# Fitting a nanobody to the strands of a ribonuclease 3 domain

A protein surface that mixes oily and charged side chains asks two things of a binder: cover the hydrocarbon, and give any polar group it buries a partner to replace water. The DRBM domain of ribonuclease 3 from Carboxydothermus hydrogenoformans poses this problem across a set of strands, where leucines lie among acidic and basic residues and backbone groups are open to hydrogen bonding.

Our binder is a nanobody, and each variant is compared with the running best, initially the starting design. Every structure here, and every gain, loss or tie, is estimated by computation rather than measured.

Target sequence: DEKTTLQELLQKEKNNVLRYEILLEEGPPHQKIFTAGVIINDKLIATGRGKSKKEAEQEAAKKALELLKN

Starting nanobody: EVQLVESGGGLVQPGGSLRLSCVGSGRGFDNNVYGWYRQAPGQEPEFLARILLGGTTYYADSVKGRFTISRDLAKSTVYLQMDYLKPEDTAVYYCNAFDIYSETLAWGQGTQVTVSS

The predicted pose of the binder on its target:
């Protein structure tokens, strides 16, 4: 999945530190929307949204992969 | 697009304290993740602290226990309280803002902190 792919990509480079943070939770308990951020070497790189923390983190990882494809 | 202005820097003796302010203007202040960074001459910028939209905070190990990030939404201001300052804390201090919707990053112009006898 995207989180695993991002982890593997960053391991090919020197000392990269990857973390995820939940930046925002919105809505009532049964309709929560989460915004997650991808942090690489203490820099917030991308965000993703989803109906669960895992989904939001996967979307954030997907965006980060797109930004790193060069 | 938020615009950021830092203030509160200056000369302080070792062991002293300073509080830095970062005033935001332009668009909604509360859509951003805020951070503080510092840069000494010839060095890469160093992350210090981050505050998330819900108020959760993060700190670099080098400043944990000495520095505190906070914010006042009503004043559109982010603070960095710096205690027990050391000569190695001498640097230009920058705040930044990351808008979680547009994914744009803004930096302030910086404020100099000098810790010397």
């Amino acid at each position: 999945d995207e989180k695993t792919t991002l982890q593997e990509l960053l391991q090919k480079e020197k000392n990269n530190v990857l973390r995820y943070e939940i930046l925002l939770e919105e809505g009532p308990p049964h309709q929560k929307i989460f915004t997650a951020g991808v942090i690489i070497n203490d820099k917030l790189i991308a965000t993703g949204r989803g109906k669960s923390k895992k989904e939001a983190e996967q979307e954030a990882a997907k965006k980060a992969l797109e930004l790193l494809k060069n | 697009e938020v615009q950021l202005v830092e203030s509160g820097g200056g000369l302080v003796q070792p062991g002293g304290s300073l509080r830095l302010s970062c005033v935001g203007s332009g668009r909604g202040f509360d859509n951003n993740v805020y951070g503080w960074y510092r840069q000494a001459p010839g060095q890469e910028p160093e992350f210090l602290a981050r505050i998330l939209l819900g108020g959760t905070t993060y700190y670099a190990d080098s400043v944990k226990g000495r520095f505190t990030i906070s914010r006042d939404l009503a004043k559109s201001t982010v603070y960095l309280q710096m205690d027990y300052l050391k000569p190695e804390d001498t640097a230009v201090y920058y705040c930044n803002a990351f808008d979680i919707y547009s994914e744009t990053l803004a930096w302030g112009q910086g404020t100099q902190v000098t810790v010397s006898s």

Residues are numbered sequentially along each chain, without an antibody numbering scheme. All swaps are in the nanobody.

1. Q: What happens with Val33Ile and Ile100Gly together? Val33, in CDR1, rests against the target's Leu23 and Leu44. Ile100, in CDR3, touches target Leu24 and hydrogen bonds through its backbone to Thr47.

A: The pair is expected to reduce affinity sharply, and the variant cannot be placed reliably on the target. Glycine removes a side chain and loosens the loop, while isoleucine adds bulk at 33; either could be responsible.

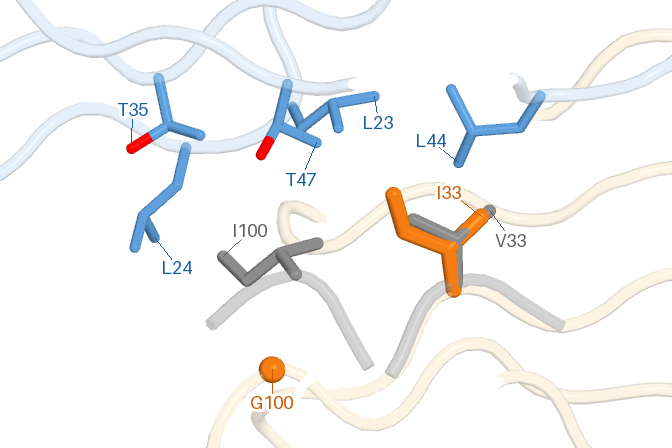
Ile100Gly and Val33Ile laid onto the earlier pose near Leu23, Leu24, Leu44 and Thr47, with old side chains gray, new ones orange and target residues blue. Throughout, dashed lines are the polar contacts of just the one model drawn; a bond that most other predictions lack is treated as absent in the text.

2. Q: How does Ile100Leu fare alone, exchanging the residue against target Leu24 for its isomer?

A: A large drop in affinity is predicted, with no dependable binding geometry. Leucine is just as oily but branches farther from the backbone, so isoleucine's shape may matter for packing or for holding the loop against target Thr47.

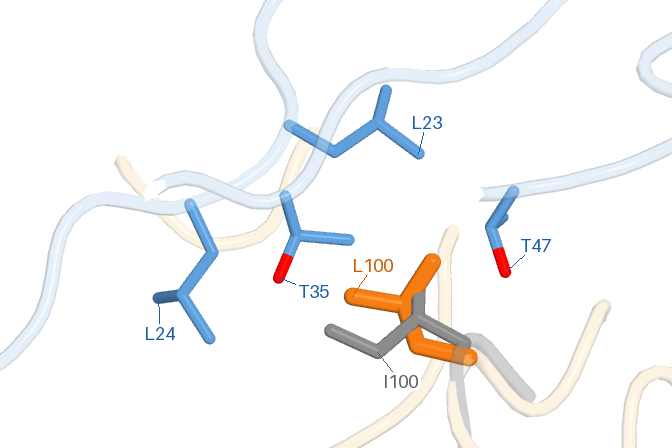
Ile100Leu beside the target's Leu23, Leu24 and Thr47.

3. Q: What about Leu53Ala with Glu103Thr? Leu53, in CDR2, contacts target Leu24. Glu103, in CDR3, hydrogen bonds to both the side chain and backbone of target Thr47 and forms a salt bridge with Lys63.

A: Together they are expected to reduce affinity. The pose is uncertain, but both side chains get shorter, plausibly giving up hydrophobic cover in one place and a charge pair in the other. Their shares cannot be separated.

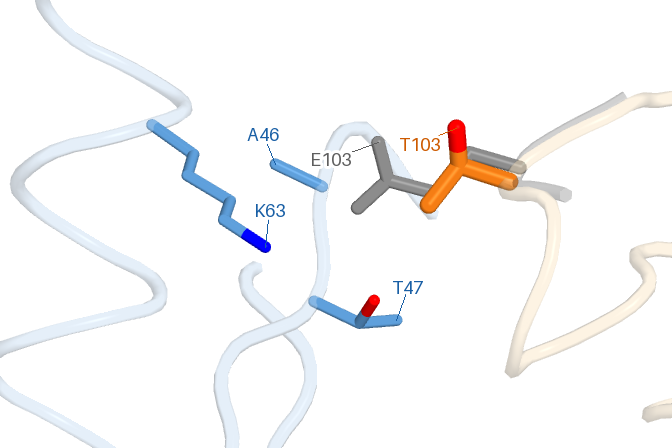
Glu103Thr with the target's Ala46, Thr47 and Lys63.

4. Q: What does Arg50Asp do? This CDR2 arginine hydrogen bonds to the backbone of target Asp42, while sitting close to the like charge of target Arg19.

A: Predicted affinity falls steeply, and no convincing complex emerges. Reversing the charge should remove the repulsion, but aspartate cannot donate arginine's hydrogen bond and probably brings its negative charge near Asp42.

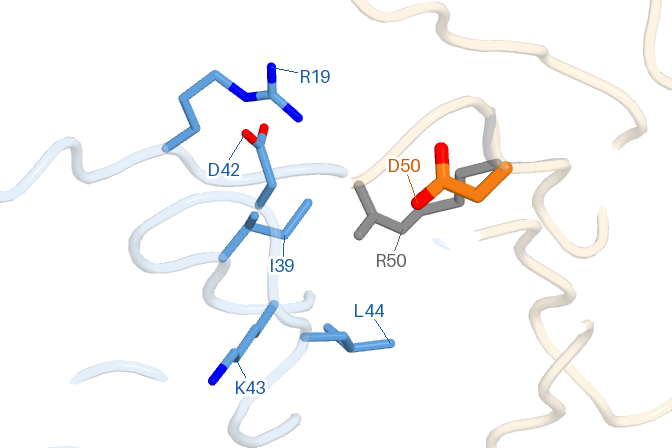
Arg50Asp laid onto the earlier pose, near the target's Arg19, Asp42 and Leu44.

5. Q: What if Tyr58Arg accompanies Ile100Leu? Tyr58, in CDR2, lies against target Glu21, and Ile100 against Leu24.

A: This variant is expected to reduce affinity, though less than Ile100Leu alone. That difference hints that arginine helps near the acidic Glu21, but the placement is too uncertain to show an interaction.

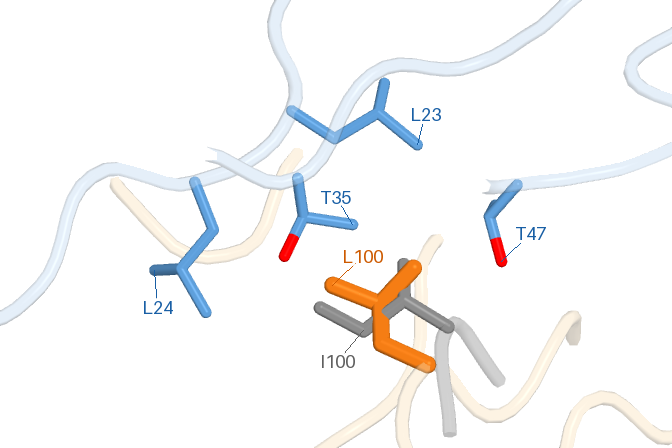
Ile100Leu, one of this variant's two swaps, near target Leu23, Leu24 and Thr47.

6. Q: What comes of Phe98Met? The CDR3 phenylalanine lies across the target's Leu44, Ile45 and Thr47.

A: The swap is expected to reduce affinity greatly, leaving the docking unresolved. Methionine is hydrophobic but narrow and flexible, and may be a poor substitute for a flat, rigid ring on this strand.

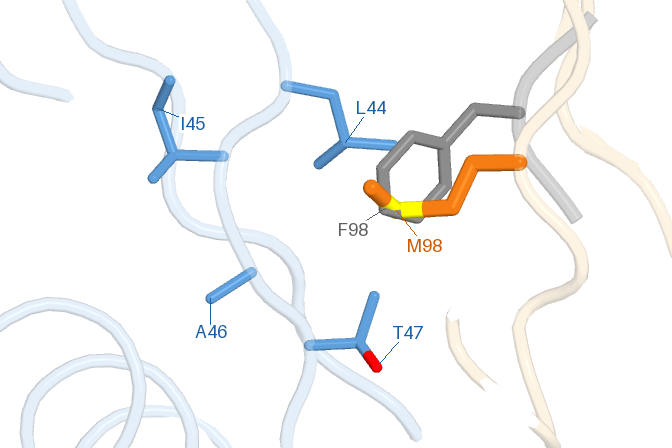
Phe98Met beside the target's Leu44, Ile45, Ala46 and Thr47.

7. Q: How does Glu103Trp compare, replacing the partner of target Thr47 and Lys63 with a large aromatic residue?

A: Much weaker binding is predicted, without a trustworthy pose. Tryptophan cannot form the salt bridge or accept hydrogen bonds as a carboxylate does, and its bulk may add to the problem.

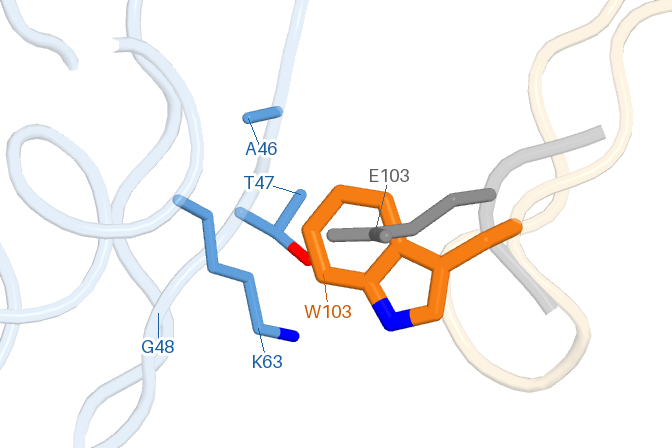
Glu103Trp laid onto the earlier pose, by target Ala46, Thr47 and Lys63.

8. Q: What is the effect of Leu52Ile, at a CDR2 position touching target Leu23?

A: Affinity is expected to stay about the same. Ile52 still meets Leu23, and the nanobody's Ile100 picks up a contact with target Thr47. Either isomer seems to cover this spot adequately. The starting design remains the running best.

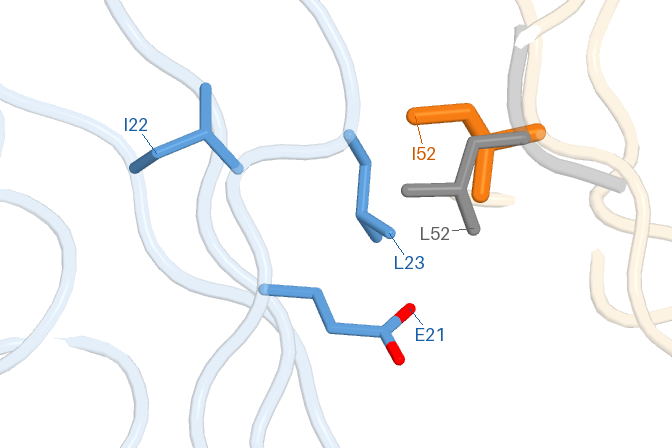
Leu52Ile next to the target's Glu21, Ile22 and Leu23.

9. Q: What happens with Tyr58Lys and Asp99Asn? Tyr58 contacts target Glu21, whereas Asp99, in CDR3, has no persistent contact with the target.

A: The pair is expected to enhance affinity and becomes the running best. Lys58 lies against Glu21 without a salt bridge, and Asn99 still has no lasting partner. Both swaps make the nanobody more positive, which may suit the site's acidic residues, but the contacts do not reveal which one helps.

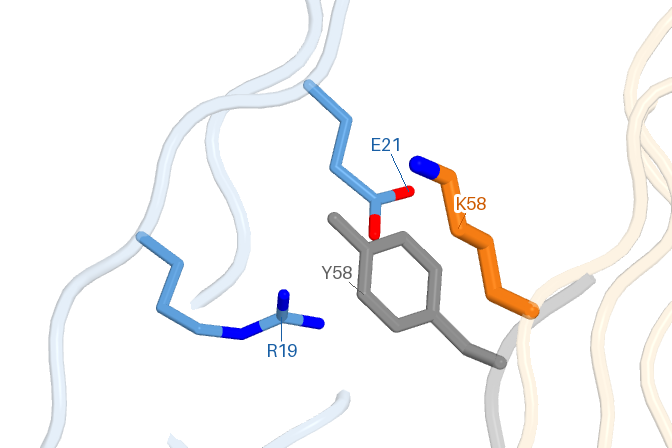
Tyr58Lys near the target's Arg19 and Glu21.

10. Q: What about Val33Ile with Ile100Pro? Val33 touches target Leu23 and Leu44; Ile100 now touches Leu24 and Thr47 and keeps its backbone hydrogen bond to the latter.

A: Computed affinity drops a long way, and the binding mode is unclear. Proline restricts the backbone and lacks an amide hydrogen, which could disturb the pairing with Thr47. Val33Ile again comes with another swap, so its own effect is unknown.

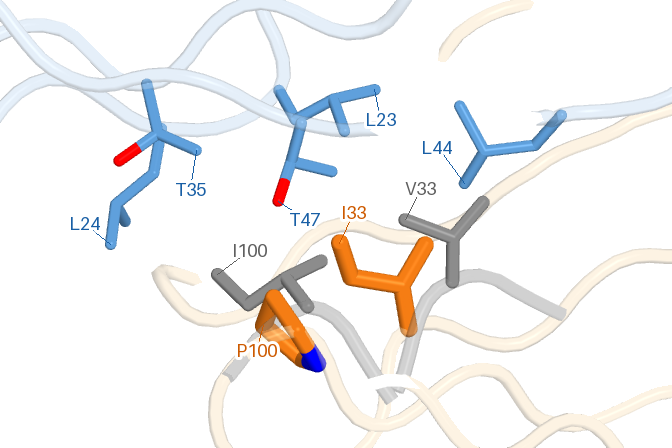
Ile100Pro and Val33Ile among the target's Leu23, Leu24, Leu44 and Thr47.

11. Q: How does Lys58Arg fare, exchanging one positive side chain for another against target Glu21?

A: It is expected to enhance affinity. Arg58 forms a salt bridge with Glu21, and the nanobody's Leu52 now touches that glutamate too. Arginine's flat guanidinium group probably meets the carboxylate with better reach and geometry than lysine's amine. The running best now carries Arg58 and Asn99.

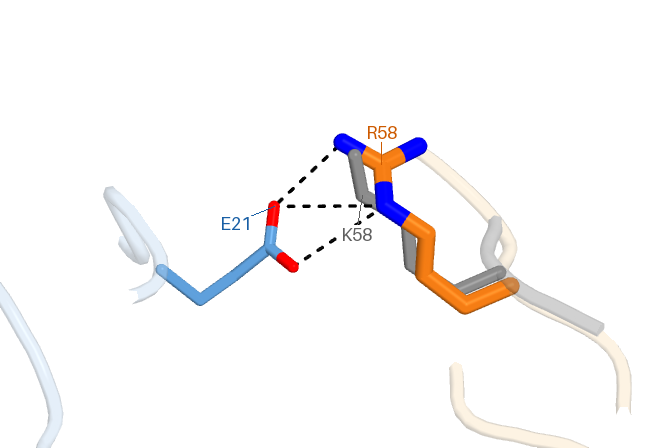
Lys58Arg with the target's Glu21.

12. Q: What does Arg58Val do, putting a small hydrophobic residue in place of the salt bridge to target Glu21?

A: The prediction is weaker binding. Val58 only grazes Glu21, and Leu52 of the nanobody loses its contact there. Valine appears to have neither the length nor the charge to engage this glutamate.

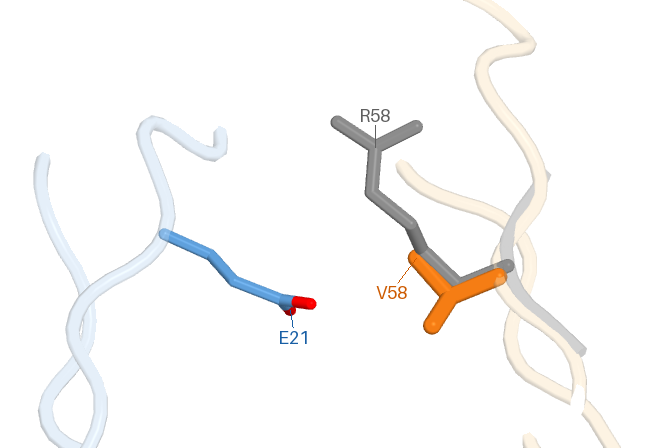
Arg58Val with the target's Glu21.

13. Q: What if Arg58Lys is combined with Phe98Tyr? Arg58 pairs with target Glu21, and Phe98 now spans the target strand from Leu44 to Thr47.

A: The combination is expected to reduce affinity severely. Lys58 touches Glu21 without the salt bridge. Tyr98 gains a hydrogen bond to the Thr47 backbone but loses Ile45, and the nanobody's Glu103 loses both its hydrogen bonds to Thr47. Variant 11 shows that lysine has a predicted cost of its own; the larger loss here suggests that tyrosine adds to it, perhaps by displacing Glu103.

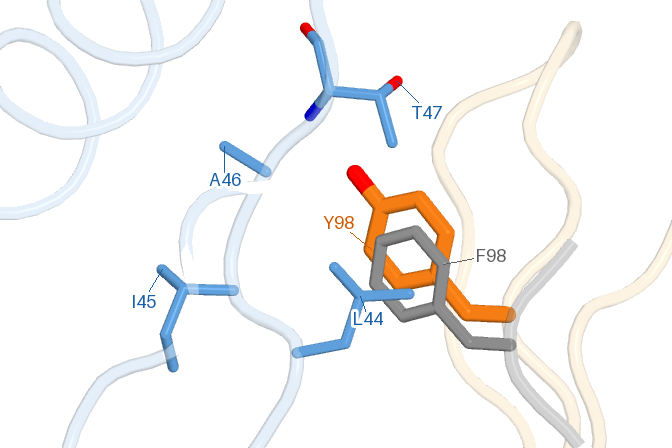
Phe98Tyr along the target's Leu44, Ile45, Ala46 and Thr47.

14. Q: How does Arg58Gln compare, offering target Glu21 a neutral polar group instead of a salt bridge?

A: Affinity is expected to fall. Gln58 touches Glu21 and hydrogen bonds to it, but the nanobody's Leu52 loses its contact with that residue. A neutral hydrogen bond seems not to make up for the charge pair.

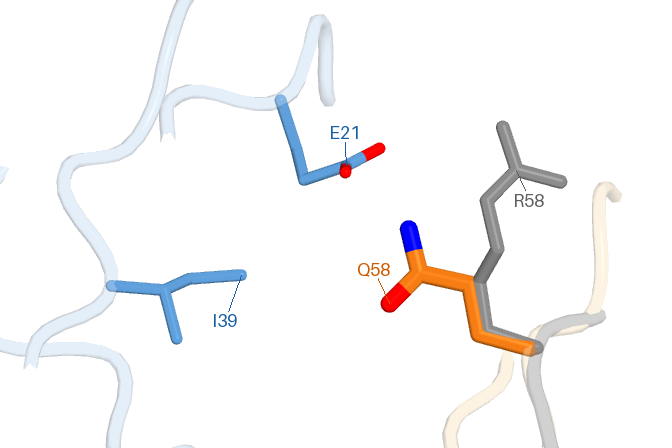
Arg58Gln near the target's Glu21 and Ile39.

15. Q: What comes of Leu105Tyr, at a CDR3 position with no persistent target contact?

A: This swap is expected to enhance affinity and joins the running best. Tyr105 lies against target Lys43 and Leu44 and hydrogen bonds to the Leu44 backbone. Elsewhere, the nanobody's Phe98 loses Ile45, and Glu103 loses its bond to the Thr47 backbone. The added ring contact and hydrogen bond apparently outweigh those losses.

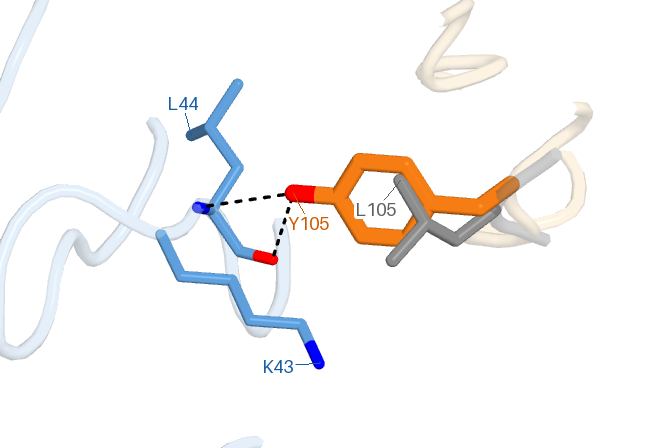
Leu105Tyr beside the target's Lys43 and Leu44.

16. Q: What is the effect of Leu53Pro, where the leucine covers target Leu24?

A: Predicted affinity declines. Pro53 only brushes Leu23 and Leu24, while the nanobody's Glu103 trades its hydrogen bond to the Thr47 side chain for one to the backbone. Proline probably reaches too short a distance to cover the leucine, and may also reshape CDR2.

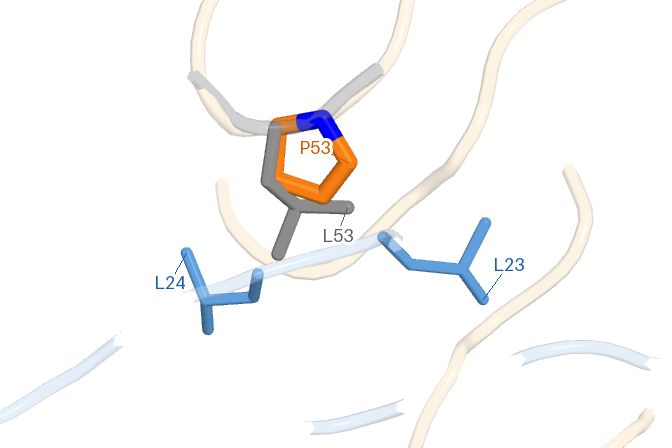
Leu53Pro near the target's Leu23 and Leu24.

17. Q: What happens with Thr104Arg, at a CDR3 position that has no regular partner on the target?

A: Essentially no change in affinity is expected, and the running best keeps Thr104. Arginine finds no lasting contact either, suggesting that extra positive charge does little here.

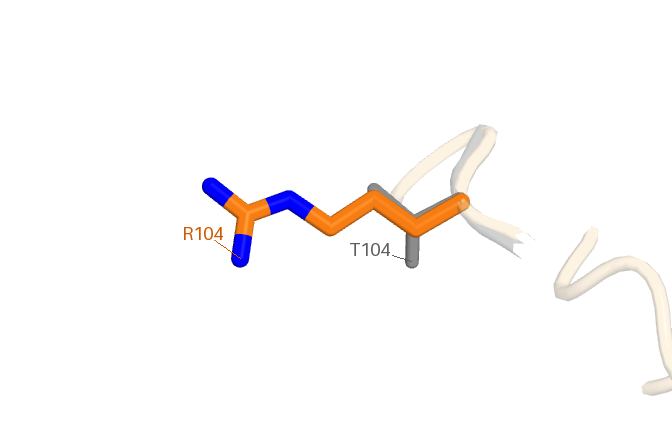
Thr104Arg, with no target residue close enough to be drawn.

18. Q: How does Ile100Gln fare? Ile100 now contacts target Leu23 and Leu24, alongside its backbone hydrogen bond to Thr47.

A: It is expected to reduce affinity. Gln100 keeps the backbone bond and adds a hydrogen bond to target Arg49, but leaves both leucines. The nanobody also gains contacts from Leu53 to Leu23 and Phe98 to Ile45, plus a backbone hydrogen bond from Gly54 to Leu23. These additions seem to be worth less than isoleucine's close hydrophobic fit.

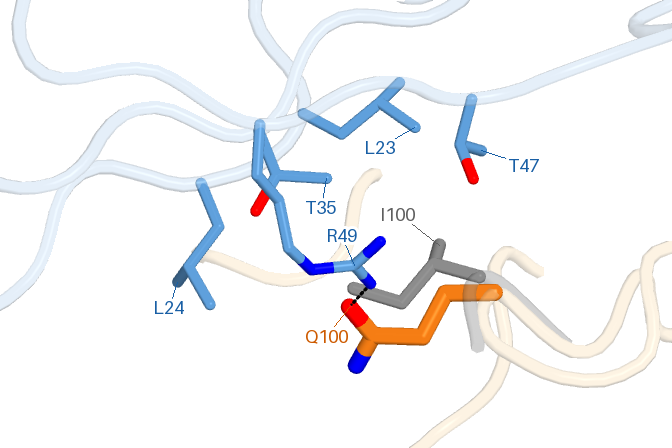
Ile100Gln among the target's Leu23, Leu24, Thr47 and Arg49.

19. Q: What does Phe98Leu do, replacing the ring that now rests on target Leu44 and Thr47?

A: A heavy loss of affinity is predicted, and the complex has no well-defined arrangement. As with methionine, hydrophobicity alone seems insufficient without the breadth of the ring.

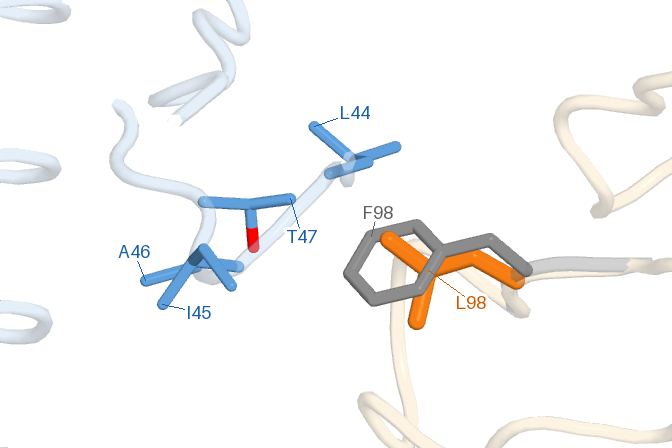
Phe98Leu beside the target's Leu44, Ile45, Ala46 and Thr47.

The best design overall is variant 15, which differs from the start by Tyr58Arg, Asp99Asn and Leu105Tyr. It is expected to bind much more strongly than the starting nanobody, although confidence in its modelled interface is only moderate.

Final nanobody: EVQLVESGGGLVQPGGSLRLSCVGSGRGFDNNVYGWYRQAPGQEPEFLARILLGGTTRYADSVKGRFTISRDLAKSTVYLQMDYLKPEDTAVYYCNAFNIYSETYAWGQGTQVTVSS

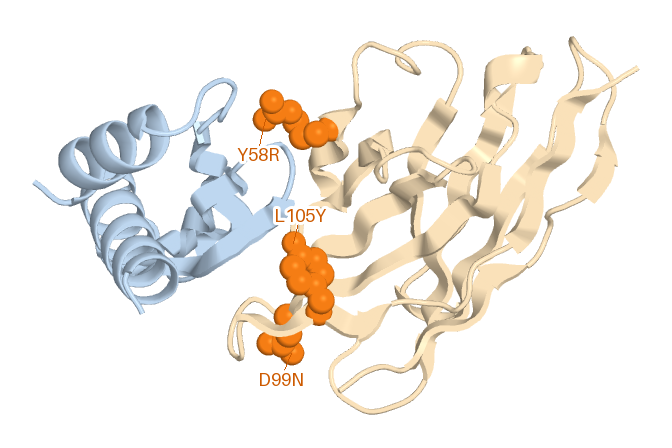
The whole final complex, with the target pale blue, the nanobody pale orange and the side chains that differ from the start as orange spheres.

So what does this target want? On its hydrophobic surface, the predictions favor specific shapes: the nanobody's Phe98 over target Leu44 and Thr47, and Ile100 over Leu23 and Leu24 with its backbone bonded to Thr47. Leu53 adds cover for Leu24, and position 52 accepts leucine or isoleucine. Val33 also meets the target's leucines, though it is never changed alone.

Around that center, the predictions favor polar groups with definite partners. The nanobody's Arg58 pairs with target Glu21, Glu103 with Thr47 and Lys63, and Arg50 with the Asp42 backbone, even though both arginines lie near target Arg19. Tyr105 extends the interface to Lys43 and Leu44. Framework residues Tyr37 and Phe47 also meet Asp42 but go untested, and Asn99 is carried along without separate evidence.

The predictions argue against replacing Phe98 or Ile100, even with close relatives, and against an acid at 50, proline at 53, a neutral residue at 58 or tryptophan at 103. A new hydrogen bond looks most useful where, as at 105, the side chain it replaces has no contacts to give up.